# A nanobody against a Mesorhizobium DUF72 protein, one substitution at a time

The starting design was a 112-residue nanobody (VHH) that lay against helices and loops of a DUF72 domain-containing protein from Mesorhizobium, using its framework as well as all three complementarity-determining regions (CDRs). Every structure and binding change described here was predicted by computation rather than observed.

Target sequence: MEKHRCFVGTAGWGIPSRYKDLFPGSGAHLERYSGRLAGVEINSSFYKPHRRETYERWTHSVPEDFRFCVKVPRAVTHEHRLADCEDLIGAFLGQAGGLGRKLAVLLVQLPPSLSFEPRVTEEFFGLLRKQTGSKIACEPRHASWFEQDADALLTGFRVARVAADPARVPAAATPSGWPGLVYFRLHGAPRIYYSDYDTDSLIAIRQRLDAASAAGAEVWCIFDNTVKGHALGNALAIDVMAPQITFNSRNARPSATRLYPNAAQSTVR

Starting nanobody: EVQLVESGGGLVQAGGSLRLSCVASGIIVGKHPMAWYRQPPGNERDWVATILLERLMYADSVKGRFTVSRDNAKNTLYLQMNSLEPEDTATYYCWDDNNRIWGQGTLVTVSS

Folding the sequences together gives this model.
């Protein structure tokens, strides 16, 4: 059975000084980040547009197997609330398309006040599907999105429903929607955006990533607890737990050392 | 050149103990995230334990029985294995996450 890719990363690619020595190389932060982690969520796109040339610069600074998720702009999700978005989506995709084949996922995070409206939702994801072949993850935050009708609509458009922590409703902690993508967004708790995930929590998260990958999904795990710099340390801890799940040929290799005499049963590999 | 050399494996009866060592050269053990993995016969490598700065993490199957540690003066990573079970039988590998390099492995066999 093919191994599915698992992308563990952060929102943005800042490298706090505490972790500086853990990232190889001498280049800019994204270049060094991409030496250790194979995926990142671009969140700055939510707040302001970037020119296509900026996205081109980012994609050229990372390895060929690196992948980006790009967060859909606030104008689309929070200001227009998914309605009348054709021009906004066209502009956004023209910009983010600068990432080329490294653009893997679009993240549609909805405001907590946006209830599920079937007609608006159908029109929005229909529009998006006409304009992009990228995988789509939706993070709704209003309770009405966690009913069977909303879930069926997302699945029908091949949209994954984000598993979020903290979850605003219990169902939001569990991935759903289209099963080909499983996307975890980990914002930190109890102090959202600030708190460090403890070791037991990270192990439990790792187990969920492993289960999703074994079920055949492409998996994304994004830490957004960036205010105190914990997101990067949490991502590193998860990534170190099971490198065979993130099939990544970048720099991974067996040691070239001679086997010592006492390890005879391990000499054939 | 970066080298990781595991030692301390062998045959032990269930309930016994072993301490594995991973001597590193060409890196500074205290500055890298490092881990132990194991590969049971006929299976893929499984994560066992990680040391990342001050954070120690263990797979559920070994928690409470295994302890990862390091001695920076000797540039060595350790795995203390207590209360060994036949299911712990595997080749154990040291991993340097910074350079993405495995050691050659040391075989642990736990007899029932």
């Amino acid at each position: 059975m093919e191994k599915h890719r698992c992308f563990v990363g952060t929102a943005g690619w800042g490298i706090p000084s505490r972790y500086k020595d853990l990232f190889p190389g001498s280049g800019a932060h994204l270049e060094r980040y991409s030496g250790r982690l194979a995926g990142v969520e671009i969140n700055s796109s939510f707040y302001k547009p970037h020119r296509r040339e900026t996205y081109e610069r980012w994609t050229h600074s990372v390895p060929e197997d690196f992948r980006f998720c790009v967060k859909v702009p606030r104008a689309v999700t929070h200001e227009h609330r998914l309605a009348d978005c054709e021009d906004l989506i066209g502009a956004f995709l023209g910009q983010a398309g600068g990432l080329g084949r490294k653009l893997a996922v679009l993240l549609v995070q909805l405001p907590p006040s946006l209830s599920f409206e079937p007609r608006v939702t159908e029109e929005f994801f229909g529009l998006l599907r006409k304009q992009t072949g990228s995988k789509i993850a939706c993070e709704p935050r209003h309770a009405s999105w966690f009913e069977q009708d909303a879930d069926a609509l997302l699945t029908g458009f091949r949209v994954a429903r984000v598993a979020a922590d903290p979850a605003r409703v219990p169902a939001a902690a569990t991935p759903s929607g289209w099963p080909g993508l499983v996307y975890f967004r980990l914002h930190g708790a109890p102090r959202i955006y600030y708190s460090d995930y403890d070791t037991d929590s990270l192990i439990a998260i790792r187990q969920r990533l492993d289960a999703a990958s074994a079920a055949g999904a492409e998996v994304w795990c994004i830490f957004d607890n960036t205010v105190k710099g914990h997101a990067l340390g949490n991502a590193l801890a998860i990534d170190v737990m099971a490198p065979q799940i993130t099939f990544n040929s970048r720099n991974a290799r067996p040691s070239a050392t001679r086997l010592y005499p006492n390890a005879a049963q391990s000499t054939v590999r | 050149e970066v080298q990781l050399v595991e030692s301390g494996g062998g045959l032990v009866q269930a309930g016994g103990s072993l301490r594995l060592s991973c001597v590193a050269s060409g890196i500074i053990v205290g500055k890298h995230p490092m881990a132990w993995y194991r590969q049971p016969p006929g299976n893929e490598r499984d994560w066992v334990a990680t040391i990342l700065l001050e954070r120690l993490m263990y797979a559920d199957s070994v928690k409470g029985r295994f302890t990862v540690s390091r001695d920076n003066a000797k540039n060595t990573l350790y795995l203390q294995m207590n209360s060994l079970e036949p299911e712990d039988t595997a080749t154990y590998y040291c991993w340097d996450d910074n350079n993405r390099i495995w050691g050659q492995g040391t075989l642990v066999t736990v007899s029932s």

Residues are numbered sequentially along each chain, without an antibody numbering scheme. The binder's Trp47, Thr50, Leu52 and Met57 covered a hydrophobic patch including target Leu236, Ala237, Val240 and Met241. Around it, binder Arg55, Lys63, Asp97 and Arg100 formed salt bridges with target Asp196, Asp200, Arg36 and Asp239, respectively. Each variant was compared with its parent sequence, the best design up to that point.

## 1. Arg100Ser

With Arg100Ser in CDR3, the binder was predicted to fall far short of the parent sequence. The arginine had formed a salt bridge with target Asp239, hydrogen-bonded to the backbone of Arg36 and rested against Ala252. The serine variant could not be placed reliably on the target, but so short a side chain probably could not replace those interactions.

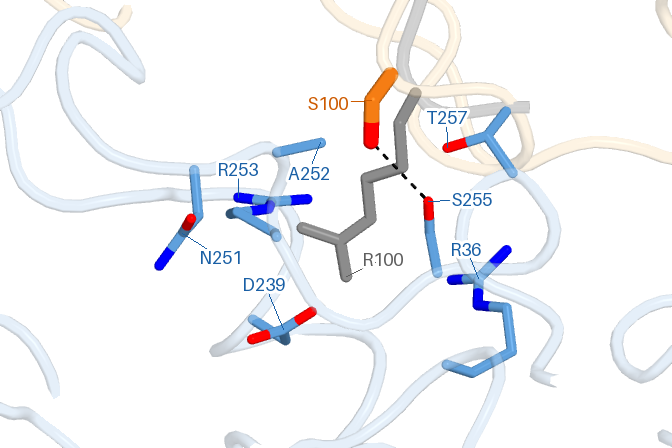
Arg100Ser near target Arg36, Asp239 and Ala252, with the old side chain gray, the new one orange and target residues blue. Throughout, dashed lines are the polar contacts of just the one model drawn; the text counts only contacts that most of the models share.

## 2. Asn99Tyr

With Asn99Tyr, predicted binding came out about equal to that of the parent sequence. This CDR3 asparagine only grazed target Asn251, and tyrosine found no lasting partner, so its ring apparently had little to contribute.

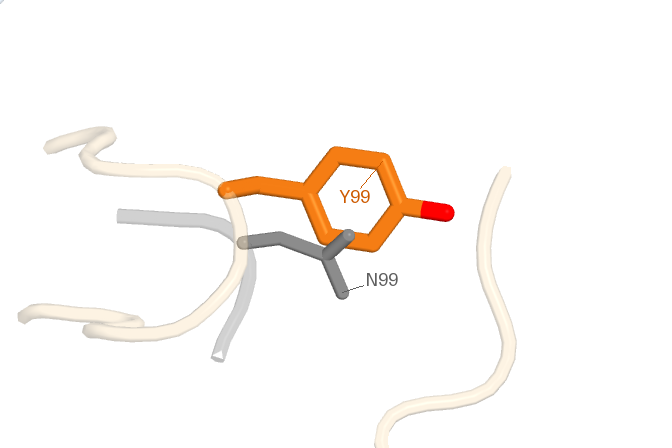
Asn99Tyr, with no target residue close enough to draw.

## 3. Asp97Asn

Introduced into CDR3, Asp97Asn was a predicted improvement and was carried forward. Aspartate had paired with target Arg36 but also sat near the negative Asp239. Asparagine gave up the salt bridge, hydrogen-bonded to Asp239 and stayed against Val240. Replacing repulsion with a hydrogen bond plausibly outweighed the lost pairing. The binder also shifted, bringing its Lys31 against target Asp21.

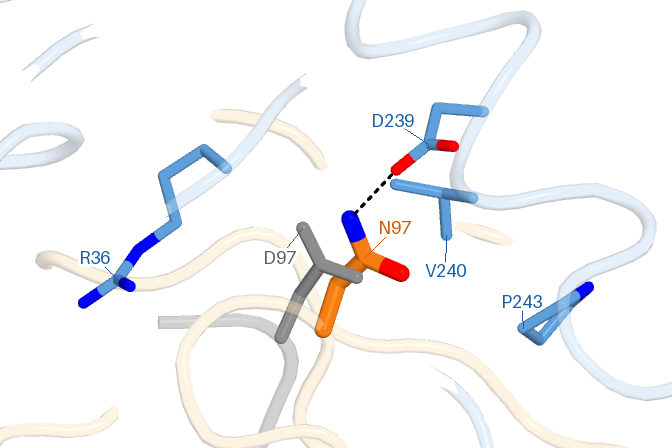
Asp97Asn beside target Arg36, Asp239 and Val240.

## 4. Pro33His

Pro33His, in CDR1, weakened modelled binding. Proline had touched target Leu22 and Val240, whereas histidine touched Leu236 and Val240. The binder moved, and its Tyr37 traded hydrogen bonds to the backbone of target Met241 and Ala242 for one to Gln244. The larger, more polar ring may have fitted this hydrophobic spot poorly.

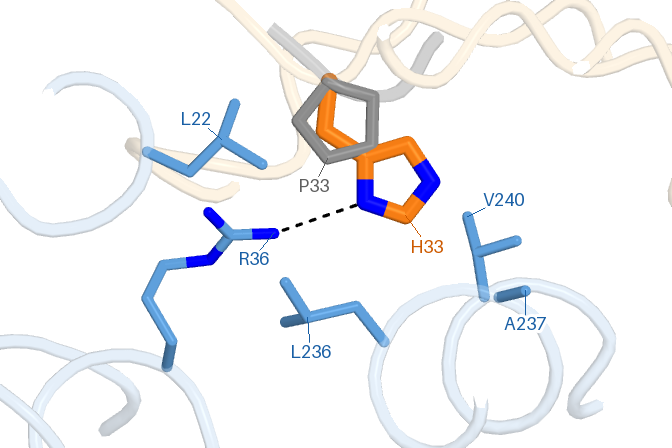
Pro33His among target Leu22, Leu236 and Val240.

## 5. Asn98Asp

With Asn98Asp installed in CDR3, the nanobody was computed to be an inferior binder. Asparagine had hydrogen-bonded to target Arg36 and the backbone of Leu22. Aspartate formed a salt bridge with Arg36 but lost the backbone bond, suggesting that an amide able to donate hydrogen bonds was worth more here than a charge.

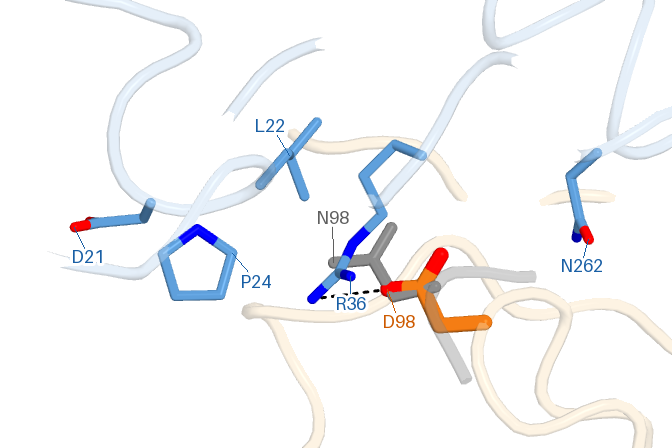
Asn98Asp near target Asp21, Leu22 and Arg36.

## 6. Leu52Ile

With Leu52Ile in CDR2, the binder roughly matched the parent sequence in the predictions. Both isomers lay against target Leu236 and Ala237, although binder Met57 lost contact with Ala237. The patch seemed to accept either shape, and leucine stayed.

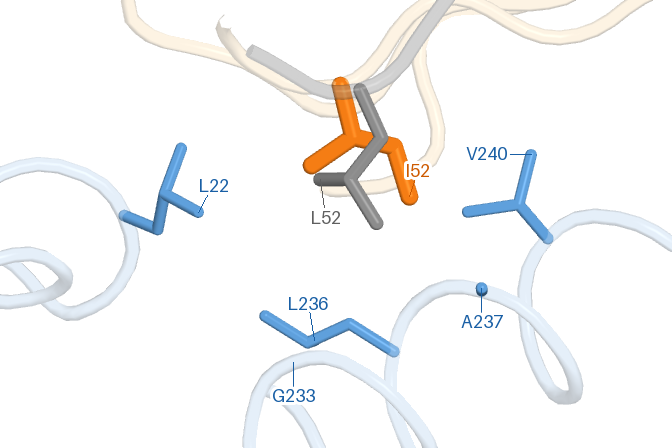
Leu52Ile beside target Leu236 and Ala237.

## 7. His32Ser

With His32Ser in CDR1, computed binding came out stronger, and this variant became the parent sequence. Both residues merely brushed target Leu22, and binder Tyr37 lost its hydrogen bond to the backbone of target Ala242. The contacts did not explain the gain.

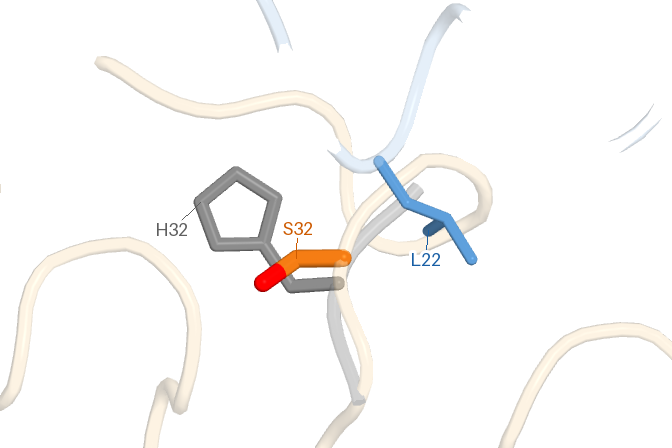
His32Ser near target Leu22.

## 8. Met57Glu

Met57Glu, in CDR2, was a setback for predicted binding. Methionine had spanned target Thr199, Ala237 and Met241, while glutamate kept only Thr199. The binder shifted, and its Tyr37 and Trp95 came away from target Pro243. A carboxylate, which is costly to remove from water, was probably unwelcome beside the hydrophobic patch.

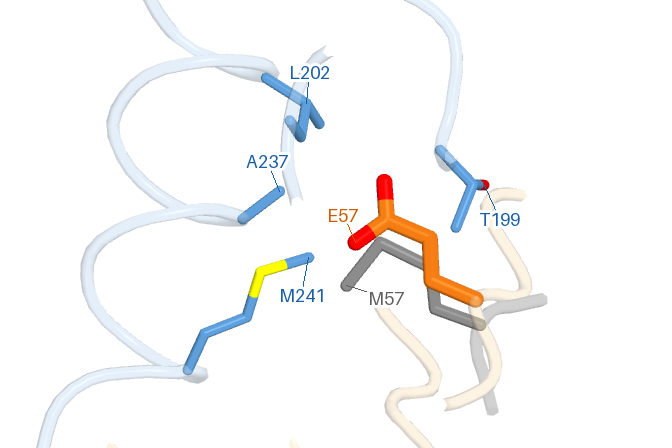
Met57Glu among target Thr199, Ala237 and Met241.

## 9. Gly30Lys

Gly30Lys, in CDR1, left modelled binding essentially as it was and was not kept. Neither residue engaged the target consistently, so the lysine presumably faced solvent.

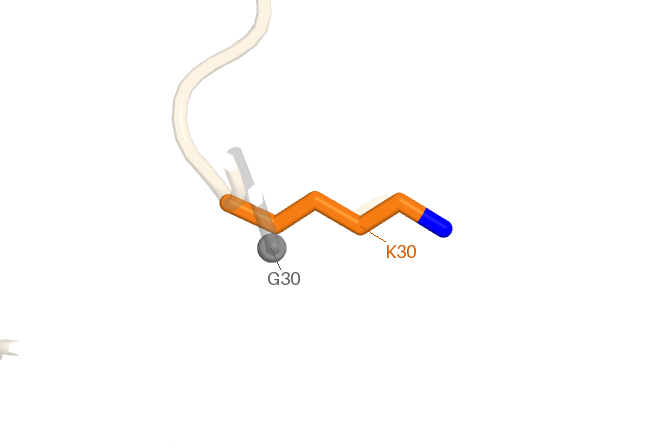
Gly30Lys, with no target residue within drawing range.

## 10. Met57Ser

With Met57Ser installed, the nanobody was predicted to be a roughly equivalent binder, and methionine remained. Serine lost contact with target Ala237 and Met241 but added a hydrogen bond to Thr199, which may have compensated. Glutamate had lost the same two contacts, so its penalty was unlikely to have come from that loss alone.

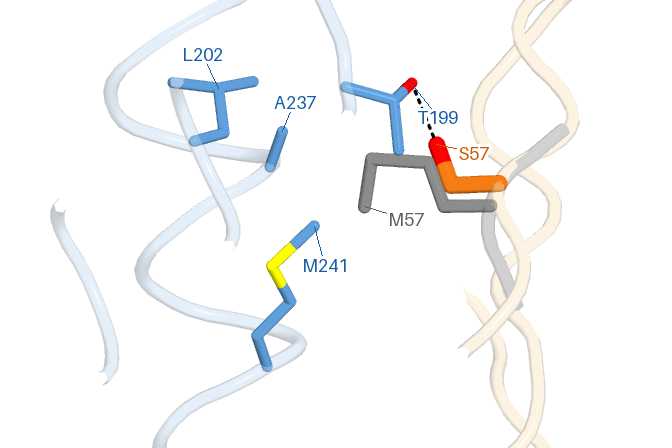
Met57Ser near target Thr199, Ala237 and Met241.

## 11. Asn99Pro

With Asn99Pro in place, the modelled binder underperformed the parent sequence. Neither residue held a steady target contact, yet the binder shifted and its neighboring Asn98 lost a hydrogen bond to target Arg36. Since tyrosine had been tolerated here, proline's restricted backbone probably distorted CDR3.

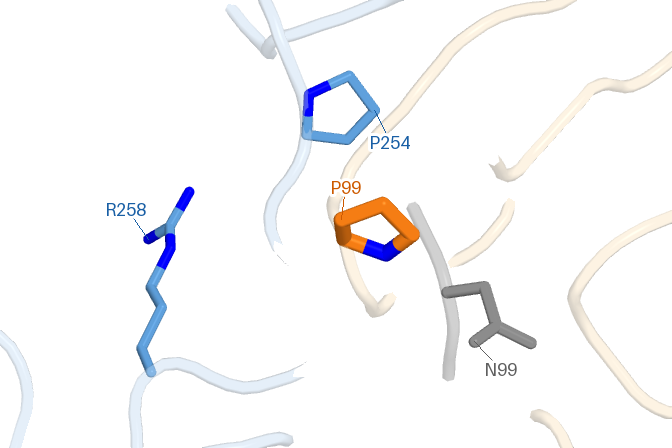
Asn99Pro with target Pro254 and Arg258.

## 12. Asn97Ala

With Asn97Ala, predicted binding came out far weaker. Asparagine had hydrogen-bonded to target Asp239 and pressed against Val240, whereas alanine scarcely reached Arg36 and Val240. Simply lacking a negative charge therefore seemed insufficient at this position, where the amide's reach and bonding probably mattered too.

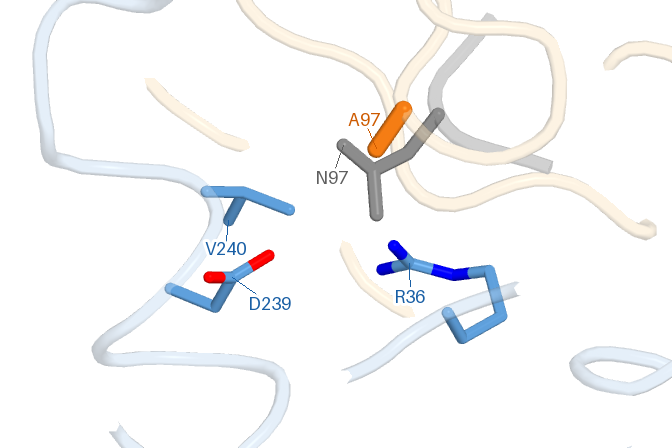
Asn97Ala near target Arg36, Asp239 and Val240.

## 13. Pro33Val

Introduced into CDR1, Pro33Val was an improvement in computed binding and joined the parent sequence. Proline at this stage touched only target Leu22, while valine reached both Leu22 and Val240. As the binder shifted, its Tyr37 regained the hydrogen bond to the backbone of target Ala242, and its Arg45 met target Gln244. A compact, branched hydrophobic residue seemed to fit where histidine had not.

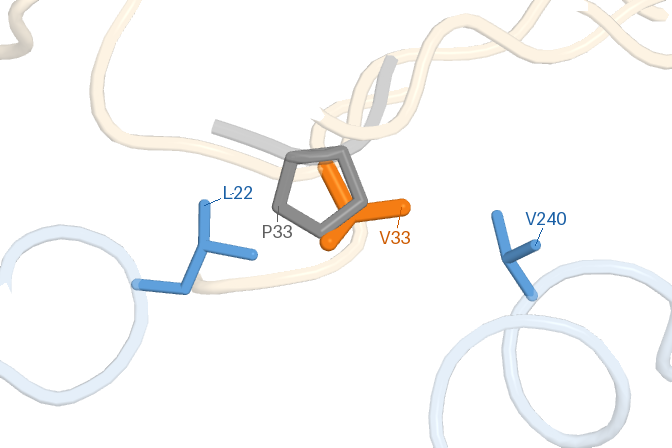
Pro33Val with target Leu22 and Val240.

## 14. Arg55Tyr

Arg55Tyr, in CDR2, greatly weakened predicted binding. Arginine had made a salt bridge with target Asp196 and a hydrogen bond to the backbone of Tyr197. Tyrosine touched and hydrogen-bonded to Asp196, but that apparently could not replace the charge pairing and backbone bond.

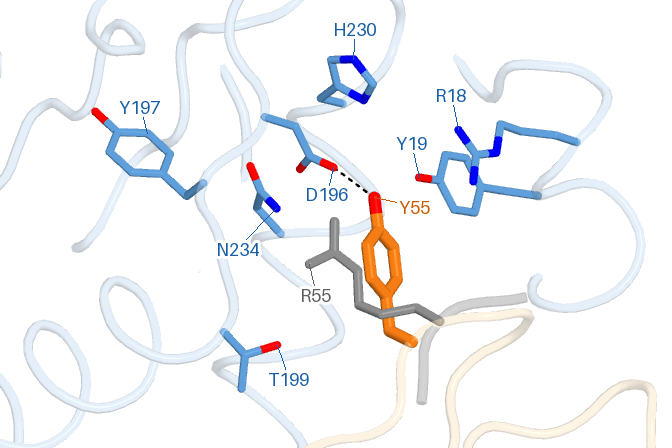
Arg55Tyr beside target Asp196 and Tyr197.

## 15. Asn97Asp

With Asn97Asp restoring the starting residue, the nanobody was an inferior binder in the predictions. Aspartate formed salt bridges with target Arg36 and Arg258 and still touched Val240, but lost the hydrogen bond to Asp239. As in variant 3, the neutral amide appeared to suit this site better, even against two salt bridges.

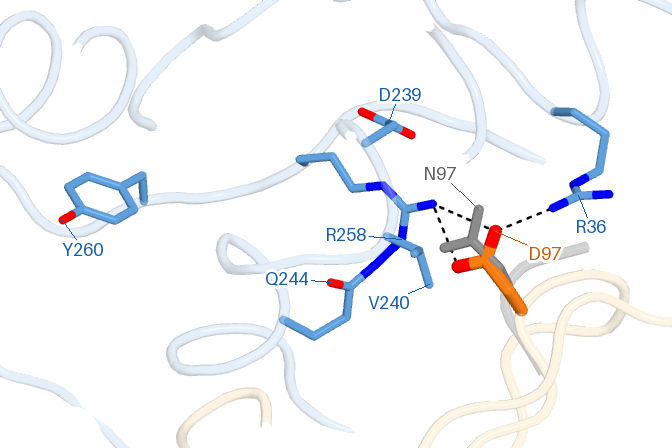
Asn97Asp among target Arg36, Asp239, Val240 and Arg258.

## 16. Thr50Lys

With Thr50Lys in CDR2, the binder was predicted to trail the parent sequence by a wide margin. Threonine had rested on target Val240. Lysine touched Val240 and Met241 and hydrogen-bonded to their backbones, but binder Trp47 lost target Met241, and binder Asn97 lost its bond to target Asp239. Fitting a long, charged side chain into the hydrophobic center probably cost more than the new bonds returned.

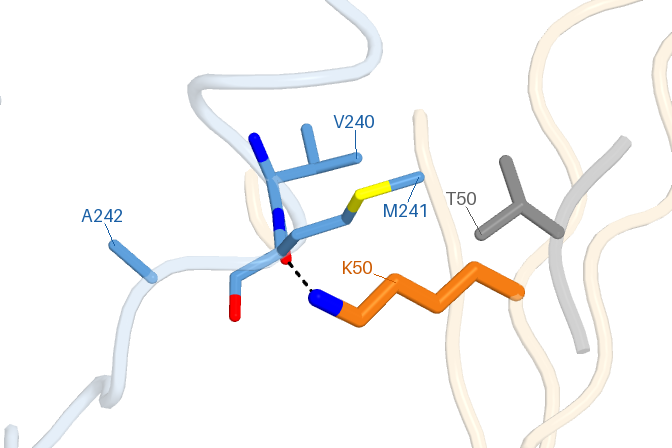
Thr50Lys beside target Val240, Met241 and Ala242.

## The final design and what the target wants

The best design was variant 13, which combined His32Ser + Pro33Val + Asp97Asn. It was predicted to bind far better than the starting design, with a confidently modelled interface.

Final nanobody: EVQLVESGGGLVQAGGSLRLSCVASGIIVGKSVMAWYRQPPGNERDWVATILLERLMYADSVKGRFTVSRDNAKNTLYLQMNSLEPEDTATYYCWDNNNRIWGQGTLVTVSS

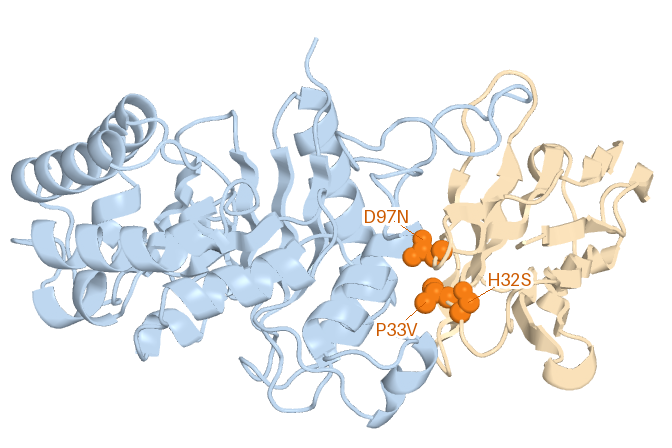
The final complex, with the target pale blue, the binder pale orange and the side chains that differ from the start as orange spheres.

The predictions favored uncharged side chains over the hydrophobic surface around target Leu22 and Val240: valine at binder position 33, threonine at 50, and leucine or isoleucine at 52. Position 57 accepted methionine or serine. Framework Tyr37 and Trp47 also lined the interface, although neither was varied.

Around that surface, they favored binder Arg55 facing target Asp196, binder Asn97 and Arg100 facing target Asp239, and binder Asn98 beside target Arg36. Serine was preferred to histidine at binder position 32 for unclear reasons, while positions 30 and 99 each tolerated a larger residue.

The largest predicted losses came from shortening binder residues 97 or 100, replacing Arg55 with tyrosine, or placing lysine at 50. The predictions also argued against acidic residues at 57, 97 and 98, histidine at 33 and proline at 99.